# Mutating an antibody Fv against a CdiI immunity protein

The target was a CdiI immunity protein domain-containing protein from Gammaproteobacteria.

Target sequence (residues unprefixed): MVKIKEPLHTVLVKYCDVECYDPQFIRESIISGRGFPYDAELVKNQLREVIDNQSMSPDEYEQLTKEDFDSQEDLFAWLEELLAEFP

Starting Fv (heavy chain H: and light chain L:, each numbered sequentially): VH: QITLKESGPTLVKPTQTLTLTCTVSGFSVATSNVHWIRQPPGKALEWLGVIYHRGKKHYNAAFMSRLTITKDNSKNQVVLTMNNMDPVDTATYYCARISSQFGEFAYWGQGTLVTVSS VL: DIQMTQSPSSLSASVGDRVTITCKASQDIDDNLAWYQQKPGKAPKLLIYDADSLHTGVPDRFSGSGYGTDFTFTISSLQPEDIATYFCQQSESSSTTFGQGTKLEIK

The two are predicted to dock like this:
């Protein structure tokens, strides 16, 4: 069982699915205050914590997003890119 | 504003390789997925495949032996290559993008008709 | 692959008529079904997603319903500009498939 804190868990499931990922939509929703009903600073902090502690495996991430990675190194490089999309 | 535009040859001879380019603006192919879909004259749309933002590909099984989708992030372009063209491959070819959140194609190129004949 | 079968294949109706088109999936697709309008020489235009949700800017005379395998698309009062071919699409599988289309004409 993946133990990722809310709201980060829901954000990964809803906004980071491989088929529908749209960082421009995420940024615009956060900036406008519409369409992103979560505390963006809290999400950023939770994602930073996951990165710093390396507390998620490629299999756990794939369960949430359907995005597959070959290694921890590849996953965490991606998570850094994802974090950078949050304003 | 999001736009997609297909370019390439409109006439191809049987057995030749088709190469089509989708040039996009209003979004980046580095962070978004691009699909190819075709429509033979008077027939149903056929999904061909997708290149995902991270570069992985998924092809319709009926076409996968002769289909390649690649992209160039710096040019904001996606390229369709289809080998061994046959007259039955005559169709309008579209590149398209899924709407955020819903899995449906809200953004389409204008399409380009490719005729395969001797 | 999930097969999508539309009925009827063509339809002729008068302005103001209620028009109904159906789409059947070969297996359960929940509500992962979209409807498109396509005019000659043009790319498809998304009308309805998730079986019953209207895409932005689409007139409310268009509607959809269904769940599972049987889906219905309705135009409540046909307008002259609604002459087109209409398609369903399943997005349940990553290998998405489309219905063969229903050609709508005005008498």
């Amino acid at each position: 069982m993946v133990k990722i804190k809310e709201p980060l868990h829901t954000v990964l499931v809803k906004y980071c699915d491989v088929e529908c990922y749209d960082p421009q939509f995420i940024r615009e929703s956060i900036i406008s205050g519409r369409g992103f009903p979560y505390d963006a600073e809290l999400v950023k902090n939770q994602l930073r914590e996951v990165i710093d502690n390396q507390s998620m495996s490629p299999d756990e991430y794939e369960q949430l997003t359907k995005e597959d990675f070959d290694s921890q190194e590849d996953l965490f490089a991606w998570l850094e890119e994802l974090l950078a999309e949050f304003p | 504003q999001i736009t997609l535009k297909e370019s390439g040859p409109t006439l191809v001879k049987p057995t030749q390789t088709l190469t089509l380019t989708c040039t996009v603006s209003g979004f980046s192919v580095a962070t978004s997925n691009v699909h190819w879909i075709r429509q033979p004259p008077g027939k149903a749309l056929e999904w061909l495949g997708v290149i995902y933002h991270r570069g992985k590909k998924h092809y319709n099984a009926a076409f996968m032996s002769r289909l390649t989708i690649t992209k160039d992030n710096s040019k904001n372009q996606v390229v369709l290559t289809m080998n061994n063209m046959d007259p039955v491959d005559t169709a309008t070819y579209y590149c398209a993008r899924i709407s955020s959140q819903f899995g449906e194609f809200a953004y389409w190129g204008q399409g380009t008709l490719v005729t395969v004949s001797s | 692959d999930i097969q999508m079968t539309q009925s009827p294949s063509s339809l002729s109706a008068s302005v103001g008529d209620r028009v109904t088109i159906t789409c059947k999936a070969s297996q359960d697709i929940d509500d992962n079904l979209a409807w498109y309008q396509q005019k000659p020489g043009k790319a498809p235009k998304l009308l309805i997603y998730d079986a019953d949700s209207l895409h932005t800017g689409v007139p409310d005379r268009f509607s959809g319903s269904g769940y599972g395998t049987d889906f219905t698309f309705t135009i409540s009062s046909l307008q002259p500009e609604d002459i087109a071919t209409y398609f369903c699409q399943q997005s349940e599988s990553s290998s998405t498939t489309f219905g063969q289309g229903t050609k709508l004409e005005i008498k």

All structures and binding effects described here were computed, and only experiments could confirm them.

## Round 1

The first variant combined H:Thr31→Leu in CDR-H1 with H:Arg54→Lys in CDR-H2. The threonine had rested against the target's Pro23. The arginine had formed a salt bridge with Glu67, hydrogen-bonded to the Asp68 backbone and lain against Phe69 and Trp78.

The pair was predicted to be very harmful, so the starting design remained the incumbent, the best so far. The variant could not be placed reliably on the target, and neither mutation could be blamed individually.

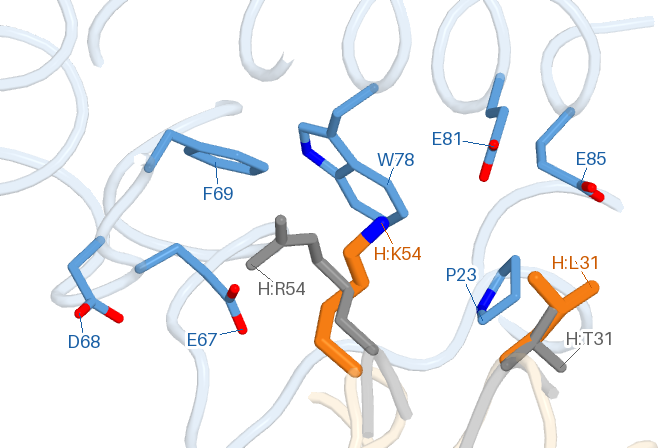
H:Arg54→Lys and H:Thr31→Leu near Pro23, Glu67, Asp68, Phe69 and Trp78, with old side chains gray, new ones orange and target residues blue. Here and below, any dashes link polar atoms that lie close in one sampled model; only those that persist from model to model count as bonds in the text.

## Round 2

H:Arg54→Asp was paired with H:Ser100→Lys in CDR-H3. The arginine had bridged to Glu67, while the serine had hydrogen-bonded to Asp22 and touched Phe25.

These mutations were predicted to destabilize the complex severely and were dropped. No dependable binding mode emerged. An aspartate facing Glu67 and Asp68 would probably be repelled, and lysine may have been too long for the serine's space, but the two effects were not separated.

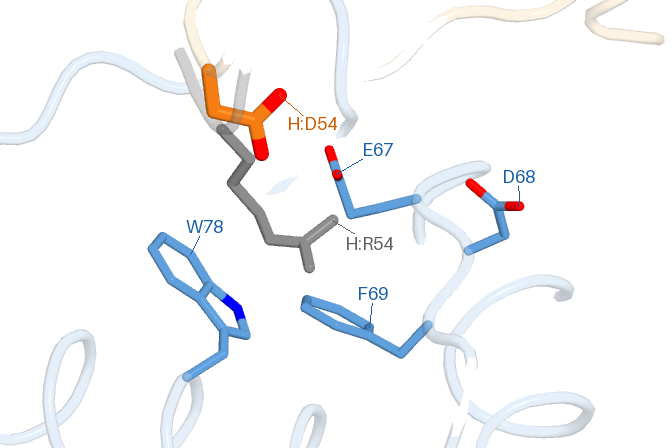
H:Arg54→Asp with the target's Glu67, Asp68, Phe69 and Trp78.

## Round 3

H:His58→Arg altered a CDR-H2 residue that had no consistent target contact. Alongside it, H:Gln101→Glu replaced a CDR-H3 residue lying against Tyr15 and Phe25.

The combination was predicted to be helpful and became the incumbent. H:Arg58 formed a salt bridge with Glu19, and H:Glu101 kept the contact with Phe25 but not Tyr15. A long, positive side chain reaching an acidic loop offered a plausible explanation, although the gain could be assigned only to the pair.

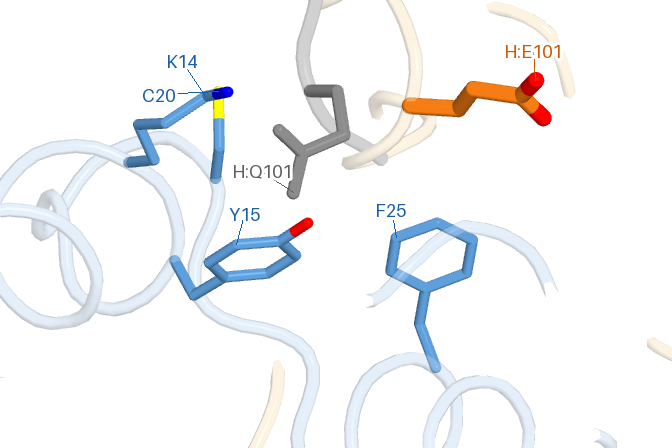
H:Gln101→Glu with the target's Lys14, Tyr15, Cys20 and Phe25.

## Round 4

Two aromatic residues entered through H:Asn33→Phe in CDR-H1 and H:Arg97→Tyr in CDR-H3. The asparagine had hydrogen-bonded to the backbone of Val18 and Glu19, and the arginine had made a salt bridge with Asp22.

The predicted effect was very harmful, and the incumbent stood. The variant's placement was too uncertain to assign contacts. Phenylalanine cannot reproduce an amide's hydrogen bonds and tyrosine lacks a positive charge, so either change could have loosened the hold on this target loop.

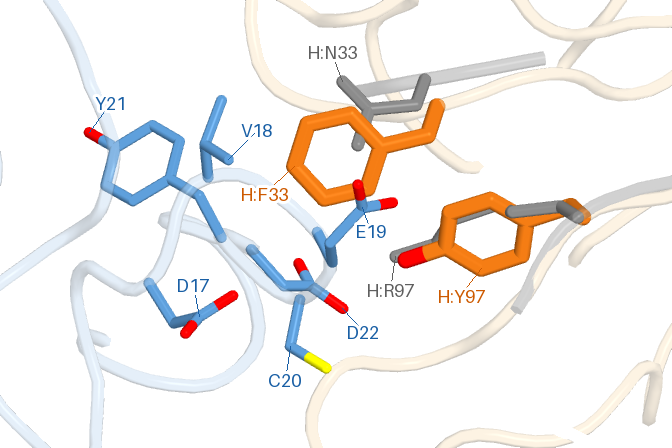
H:Asn33→Phe and H:Arg97→Tyr beside target residues Asp17 to Asp22, with the variant laid onto the earlier design's pose.

## Round 5

H:Arg54→Met was tested alone. In the incumbent, the arginine lay against Glu67 and Phe69 and formed a salt bridge with the glutamate.

Methionine was predicted to destabilize the complex and was not kept. It touched Glu67, Phe69 and Trp78 but offered no charge. Its flexible, nonpolar chain suited the aromatic rings, yet that contact apparently could not make up for the lost salt bridge.

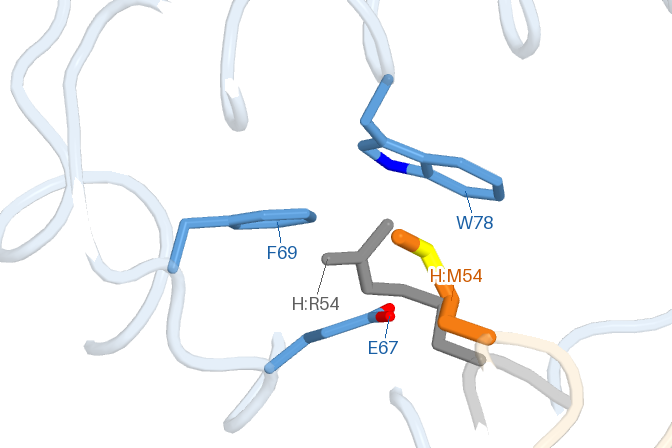
H:Arg54→Met among the target's Glu67, Phe69 and Trp78.

## Round 6

H:Arg54→Tyr exchanged the same arginine, with its Glu67 salt bridge and Phe69 contact, for an aromatic residue.

This mutation was predicted to be strongly harmful and was discarded. No trustworthy arrangement of the complex was found. Tyrosine removed the charge just as methionine had, and its broad, rigid ring was probably harder to accommodate as well.

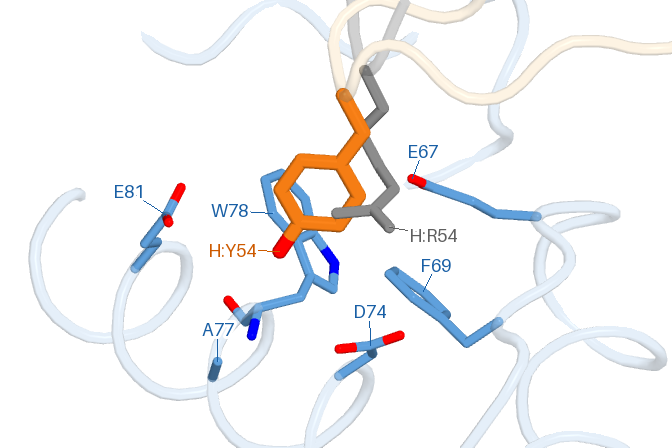
H:Arg54→Tyr with target residues including Glu67, Phe69, Trp78 and Glu81.

## Round 7

H:Tyr52→Asn in CDR-H2 accompanied H:Ser100→Ile. The tyrosine had lain across Val18 and Glu19, hydrogen-bonding to the latter. The serine had sat against Cys20 and Asp22, with a hydrogen bond to the aspartate.

A large destabilization was predicted, leaving the incumbent in place. The new contacts could not be established. Asparagine may have been too short to replace the ring, or branched isoleucine too bulky to replace serine, or both.

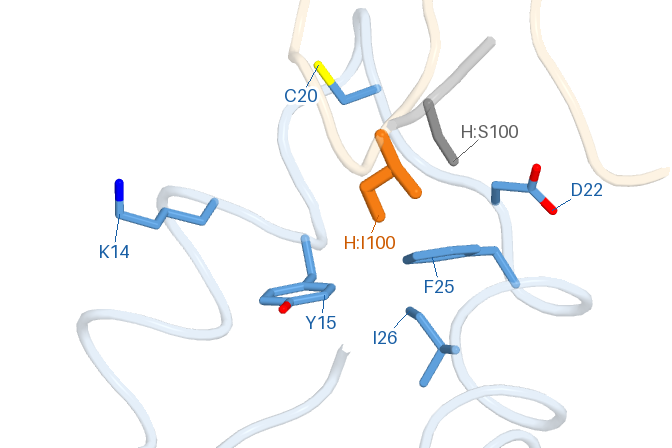
H:Ser100→Ile with target residues including Cys20, Asp22 and Phe25.

## Round 8

H:Lys56→Tyr in CDR-H2 and H:Arg97→His changed two basic residues. The lysine had formed a salt bridge with Asp68, and the arginine with Asp22.

Together they were predicted to be very harmful, and neither was retained. The Fv found no well-defined position on the target. Tyrosine is neutral and histidine usually so, which suggested that charge pairing with both acidic loops had been lost at once.

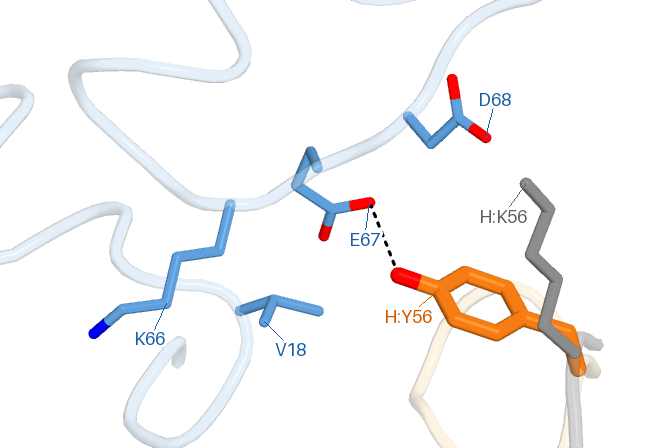
H:Lys56→Tyr near the target's Val18, Lys66, Glu67 and Asp68.

## Round 9

H:Tyr52→Arg put a positive residue where the tyrosine had contacted Val18 and hydrogen-bonded to Glu19.

The mutation was predicted to destabilize the complex greatly and was set aside. No reliable geometry was available to show why. Although arginine could in principle pair with Glu19, this position seemed to depend on the shape of the ring and the placement of its hydroxyl. A complementary charge nearby was not enough.

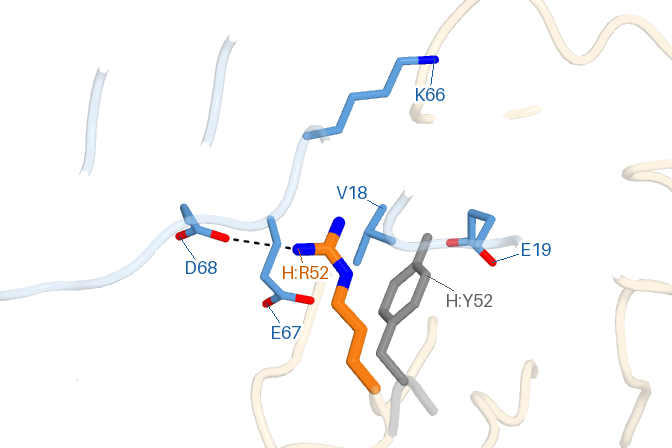
H:Tyr52→Arg with the target's Val18, Glu19, Lys66, Glu67 and Asp68.

## Round 10

H:Glu101→Ser shortened and neutralized the CDR-H3 side chain that rested against Phe25, a residue in a target helix.

Serine was predicted to be harmful, so glutamate stayed. The new residue only grazed Lys14 and Cys20 and no longer met Phe25. The cost could have come from lost contact area, from lost charge or from both.

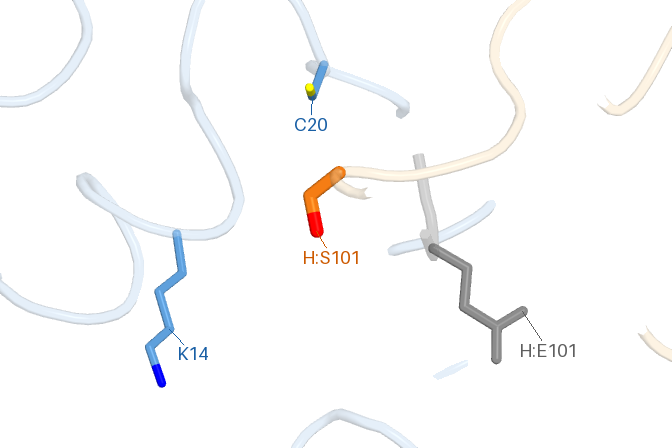
H:Glu101→Ser near the target's Lys14 and Cys20, with the old binder laid onto the new pose.

## Round 11

H:Arg54→Lys, now on its own, preserved the positive charge of the residue that bridged to Glu67 and touched Phe69.

The exchange was predicted to destabilize the complex and was rejected. Lysine lay against Trp78 and formed a salt bridge with Glu81, leaving both former partners. Charge alone therefore seemed insufficient here. Arginine's longer reach and flat guanidinium group probably allowed it to engage Glu67 and Phe69 together.

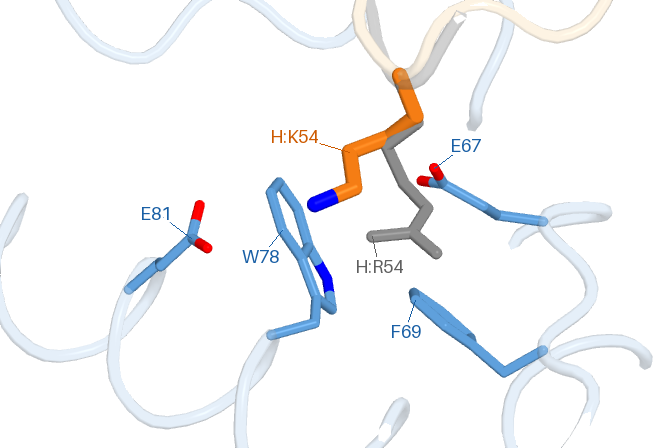
H:Arg54→Lys with the target's Glu67, Phe69, Trp78 and Glu81.

## Round 12

H:Glu101→His placed a small aromatic ring where the glutamate had met Phe25.

A harmful effect was predicted, and the incumbent was unchanged. Histidine touched both Tyr15 and Phe25, so the contacts alone did not explain the result. Like serine, it lacked a negative charge, which may have mattered even though the glutamate showed no salt bridge to the target.

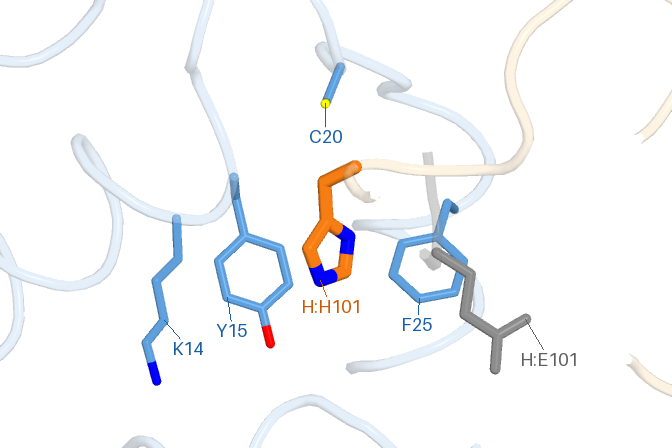
H:Glu101→His near Lys14, Tyr15, Cys20 and Phe25, with the old binder laid onto the new pose.

## Round 13

H:Lys56→Leu substituted a branched hydrocarbon for the lysine that paired with Asp68.

This single mutation was predicted to be severely harmful and was not carried forward. The complex could no longer be modelled with confidence. Leucine offers nothing to a carboxylate, so the likeliest inference was that the Asp68 salt bridge helped anchor CDR-H2. Its loss might also have contributed in round 8.

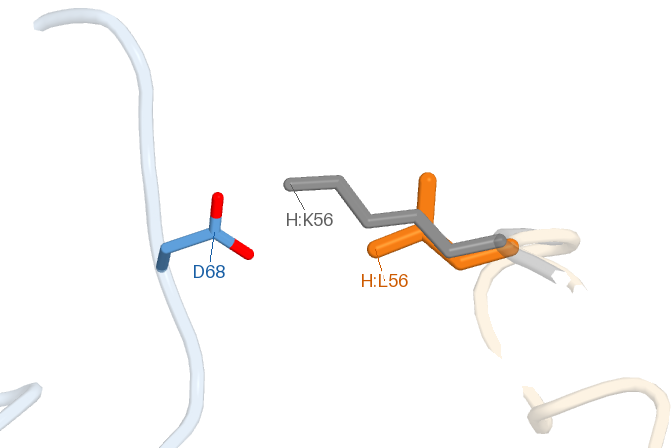
H:Lys56→Leu beside the target's Asp68.

## Round 14

H:Thr31→Phe enlarged the CDR-H1 residue that sat against Pro23 in a target helix.

Phenylalanine was predicted to destabilize the complex, and threonine was retained. The ring still touched Pro23 but gained no other partner. The contacts gave no clear cause, though a large nonpolar group may have been left partly exposed where a small polar one sufficed.

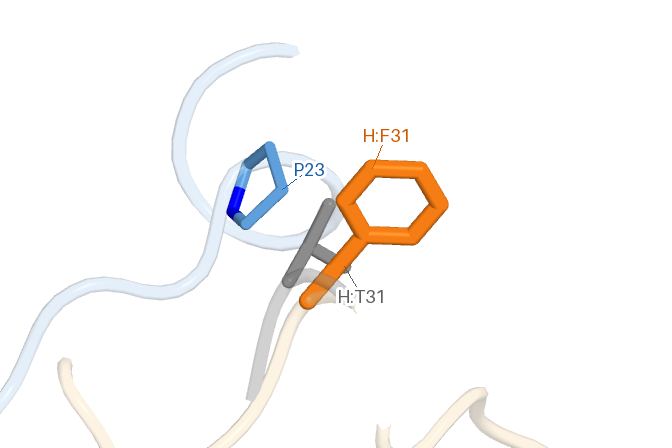
H:Thr31→Phe beside the target's Pro23.

## Round 15

L:Thr96→Tyr changed a CDR-L3 residue that had made no lasting contact with the target.

The mutation was predicted to stabilize the complex and joined the incumbent. L:Tyr96 hydrogen-bonded to Glu19, a residue also engaged by the heavy chain. Tyrosine presumably carried its hydroxyl across a gap that threonine was too short to span, giving the light chain a share in holding this glutamate.

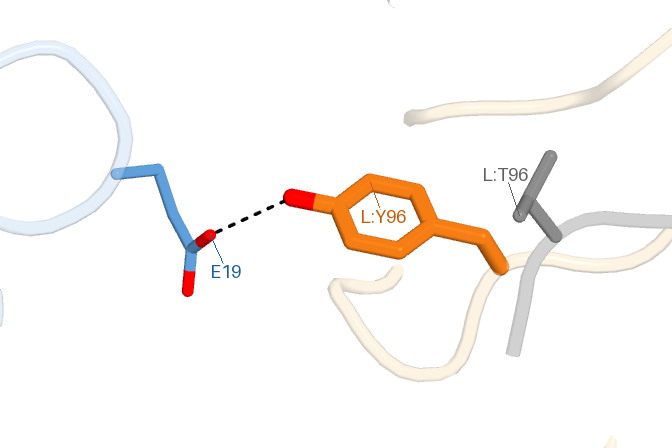
L:Thr96→Tyr beside the target's Glu19.

## Round 16

H:Glu101→Phe replaced the glutamate next to Phe25 with a fully nonpolar ring.

Against the updated incumbent, it was predicted to be harmful and was dropped. The phenylalanine lay against Tyr15 and Phe25, and elsewhere L:Ser94 came into contact with Glu19. Added contacts again failed to account for the outcome. With serine, histidine and phenylalanine all disfavored, the missing negative charge was a plausible common cause.

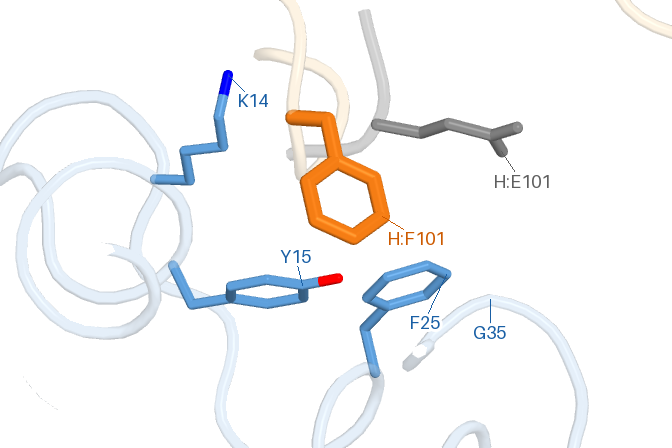
H:Glu101→Phe with the target's Lys14, Tyr15, Phe25 and Gly35.

## Round 17

H:Ser100→Ala removed a hydroxyl from CDR-H3. In this incumbent, the serine touched Asp22 and Phe25 but lacked its earlier hydrogen bond to the aspartate.

The mutation was predicted to be very helpful, and the variant became the incumbent. Alanine kept both contacts. Elsewhere, H:Lys56 gained a hydrogen bond to the Asp68 backbone and L:Ser94 met Glu19, while H:Arg54 lost its close packing against Glu67 but kept the salt bridge. Burying a hydroxyl without a good partner is costly, so a methyl group may have fitted better beside Phe25 and let the surrounding interface settle.

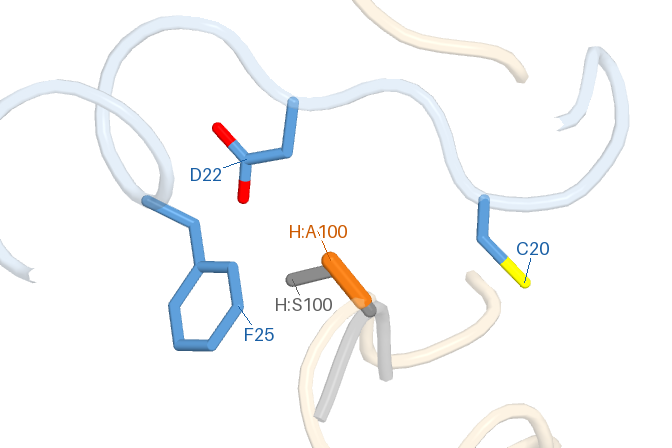
H:Ser100→Ala with the target's Cys20, Asp22 and Phe25.

## Round 18

H:His35→Lys in CDR-H1 was combined with H:Arg97→Lys. The histidine had only brushed Glu19, whereas the arginine had formed a salt bridge with Asp22.

The pair was predicted to destabilize the complex and was not adopted. H:Lys35 bridged to Glu19 and H:Lys97 to Asp22, so the contacts did not explain the decline. Another cation near Glu19 may have been costly to bury, or lysine may have held Asp22 less well than arginine.

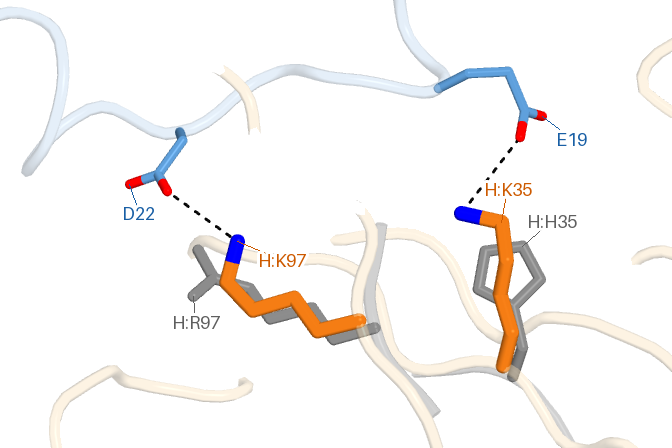
H:Arg97→Lys and H:His35→Lys with the target's Glu19 and Asp22.

## The final design and what the predictions favored

The best design was the incumbent from round 17, carrying H:His58→Arg, H:Ser100→Ala, H:Gln101→Glu and L:Thr96→Tyr. Together these were predicted to stabilize the complex greatly relative to the start, and the interface was modelled with confidence.

Final sequence: VH: QITLKESGPTLVKPTQTLTLTCTVSGFSVATSNVHWIRQPPGKALEWLGVIYHRGKKRYNAAFMSRLTITKDNSKNQVVLTMNNMDPVDTATYYCARISAEFGEFAYWGQGTLVTVSS VL: DIQMTQSPSSLSASVGDRVTITCKASQDIDDNLAWYQQKPGKAPKLLIYDADSLHTGVPDRFSGSGYGTDFTFTISSLQPEDIATYFCQQSESSSYTFGQGTKLEIK

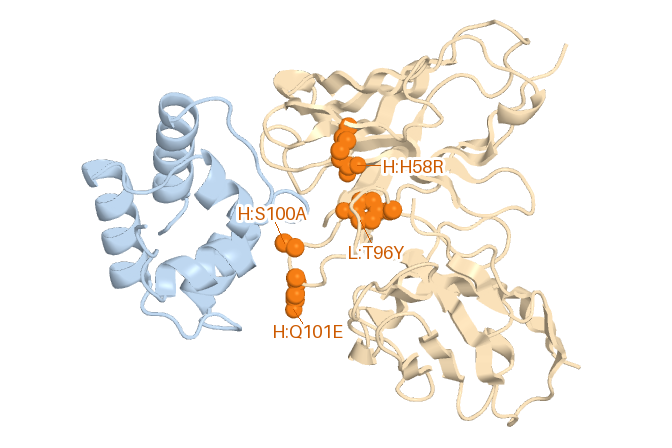
The whole final complex, with the target pale blue, the binder pale orange and side chains that differ from the start as orange spheres.

The predictions favored a binder that met two acidic target loops with well-placed positive charges and hydrogen bonds. On the loop from Val18 to Asp22, H:Asn33 held the backbone and H:Arg97 paired with Asp22, while H:Tyr52, H:Arg58 and L:Tyr96 converged on Glu19. Of these, only the two tyrosines were supported by single mutations. On the loop around Glu67, the preference was for lysine at H:56 facing Asp68 and arginine at H:54, which combined a Glu67 salt bridge with aromatic contacts. H:His53, never varied, hydrogen-bonded to Glu67 and lay against Tyr21 and Trp78.

Beside the helix bearing Pro23 and Phe25, the predictions favored compact residues, threonine at H:31 and especially alanine at H:100, along with glutamate at H:101. They argued against removing the charge at H:54 or H:56, replacing H:Tyr52 with arginine, treating lysine as equivalent to H:Arg54, and adding aromatic bulk at H:31 or H:101, even where it reached more of the target.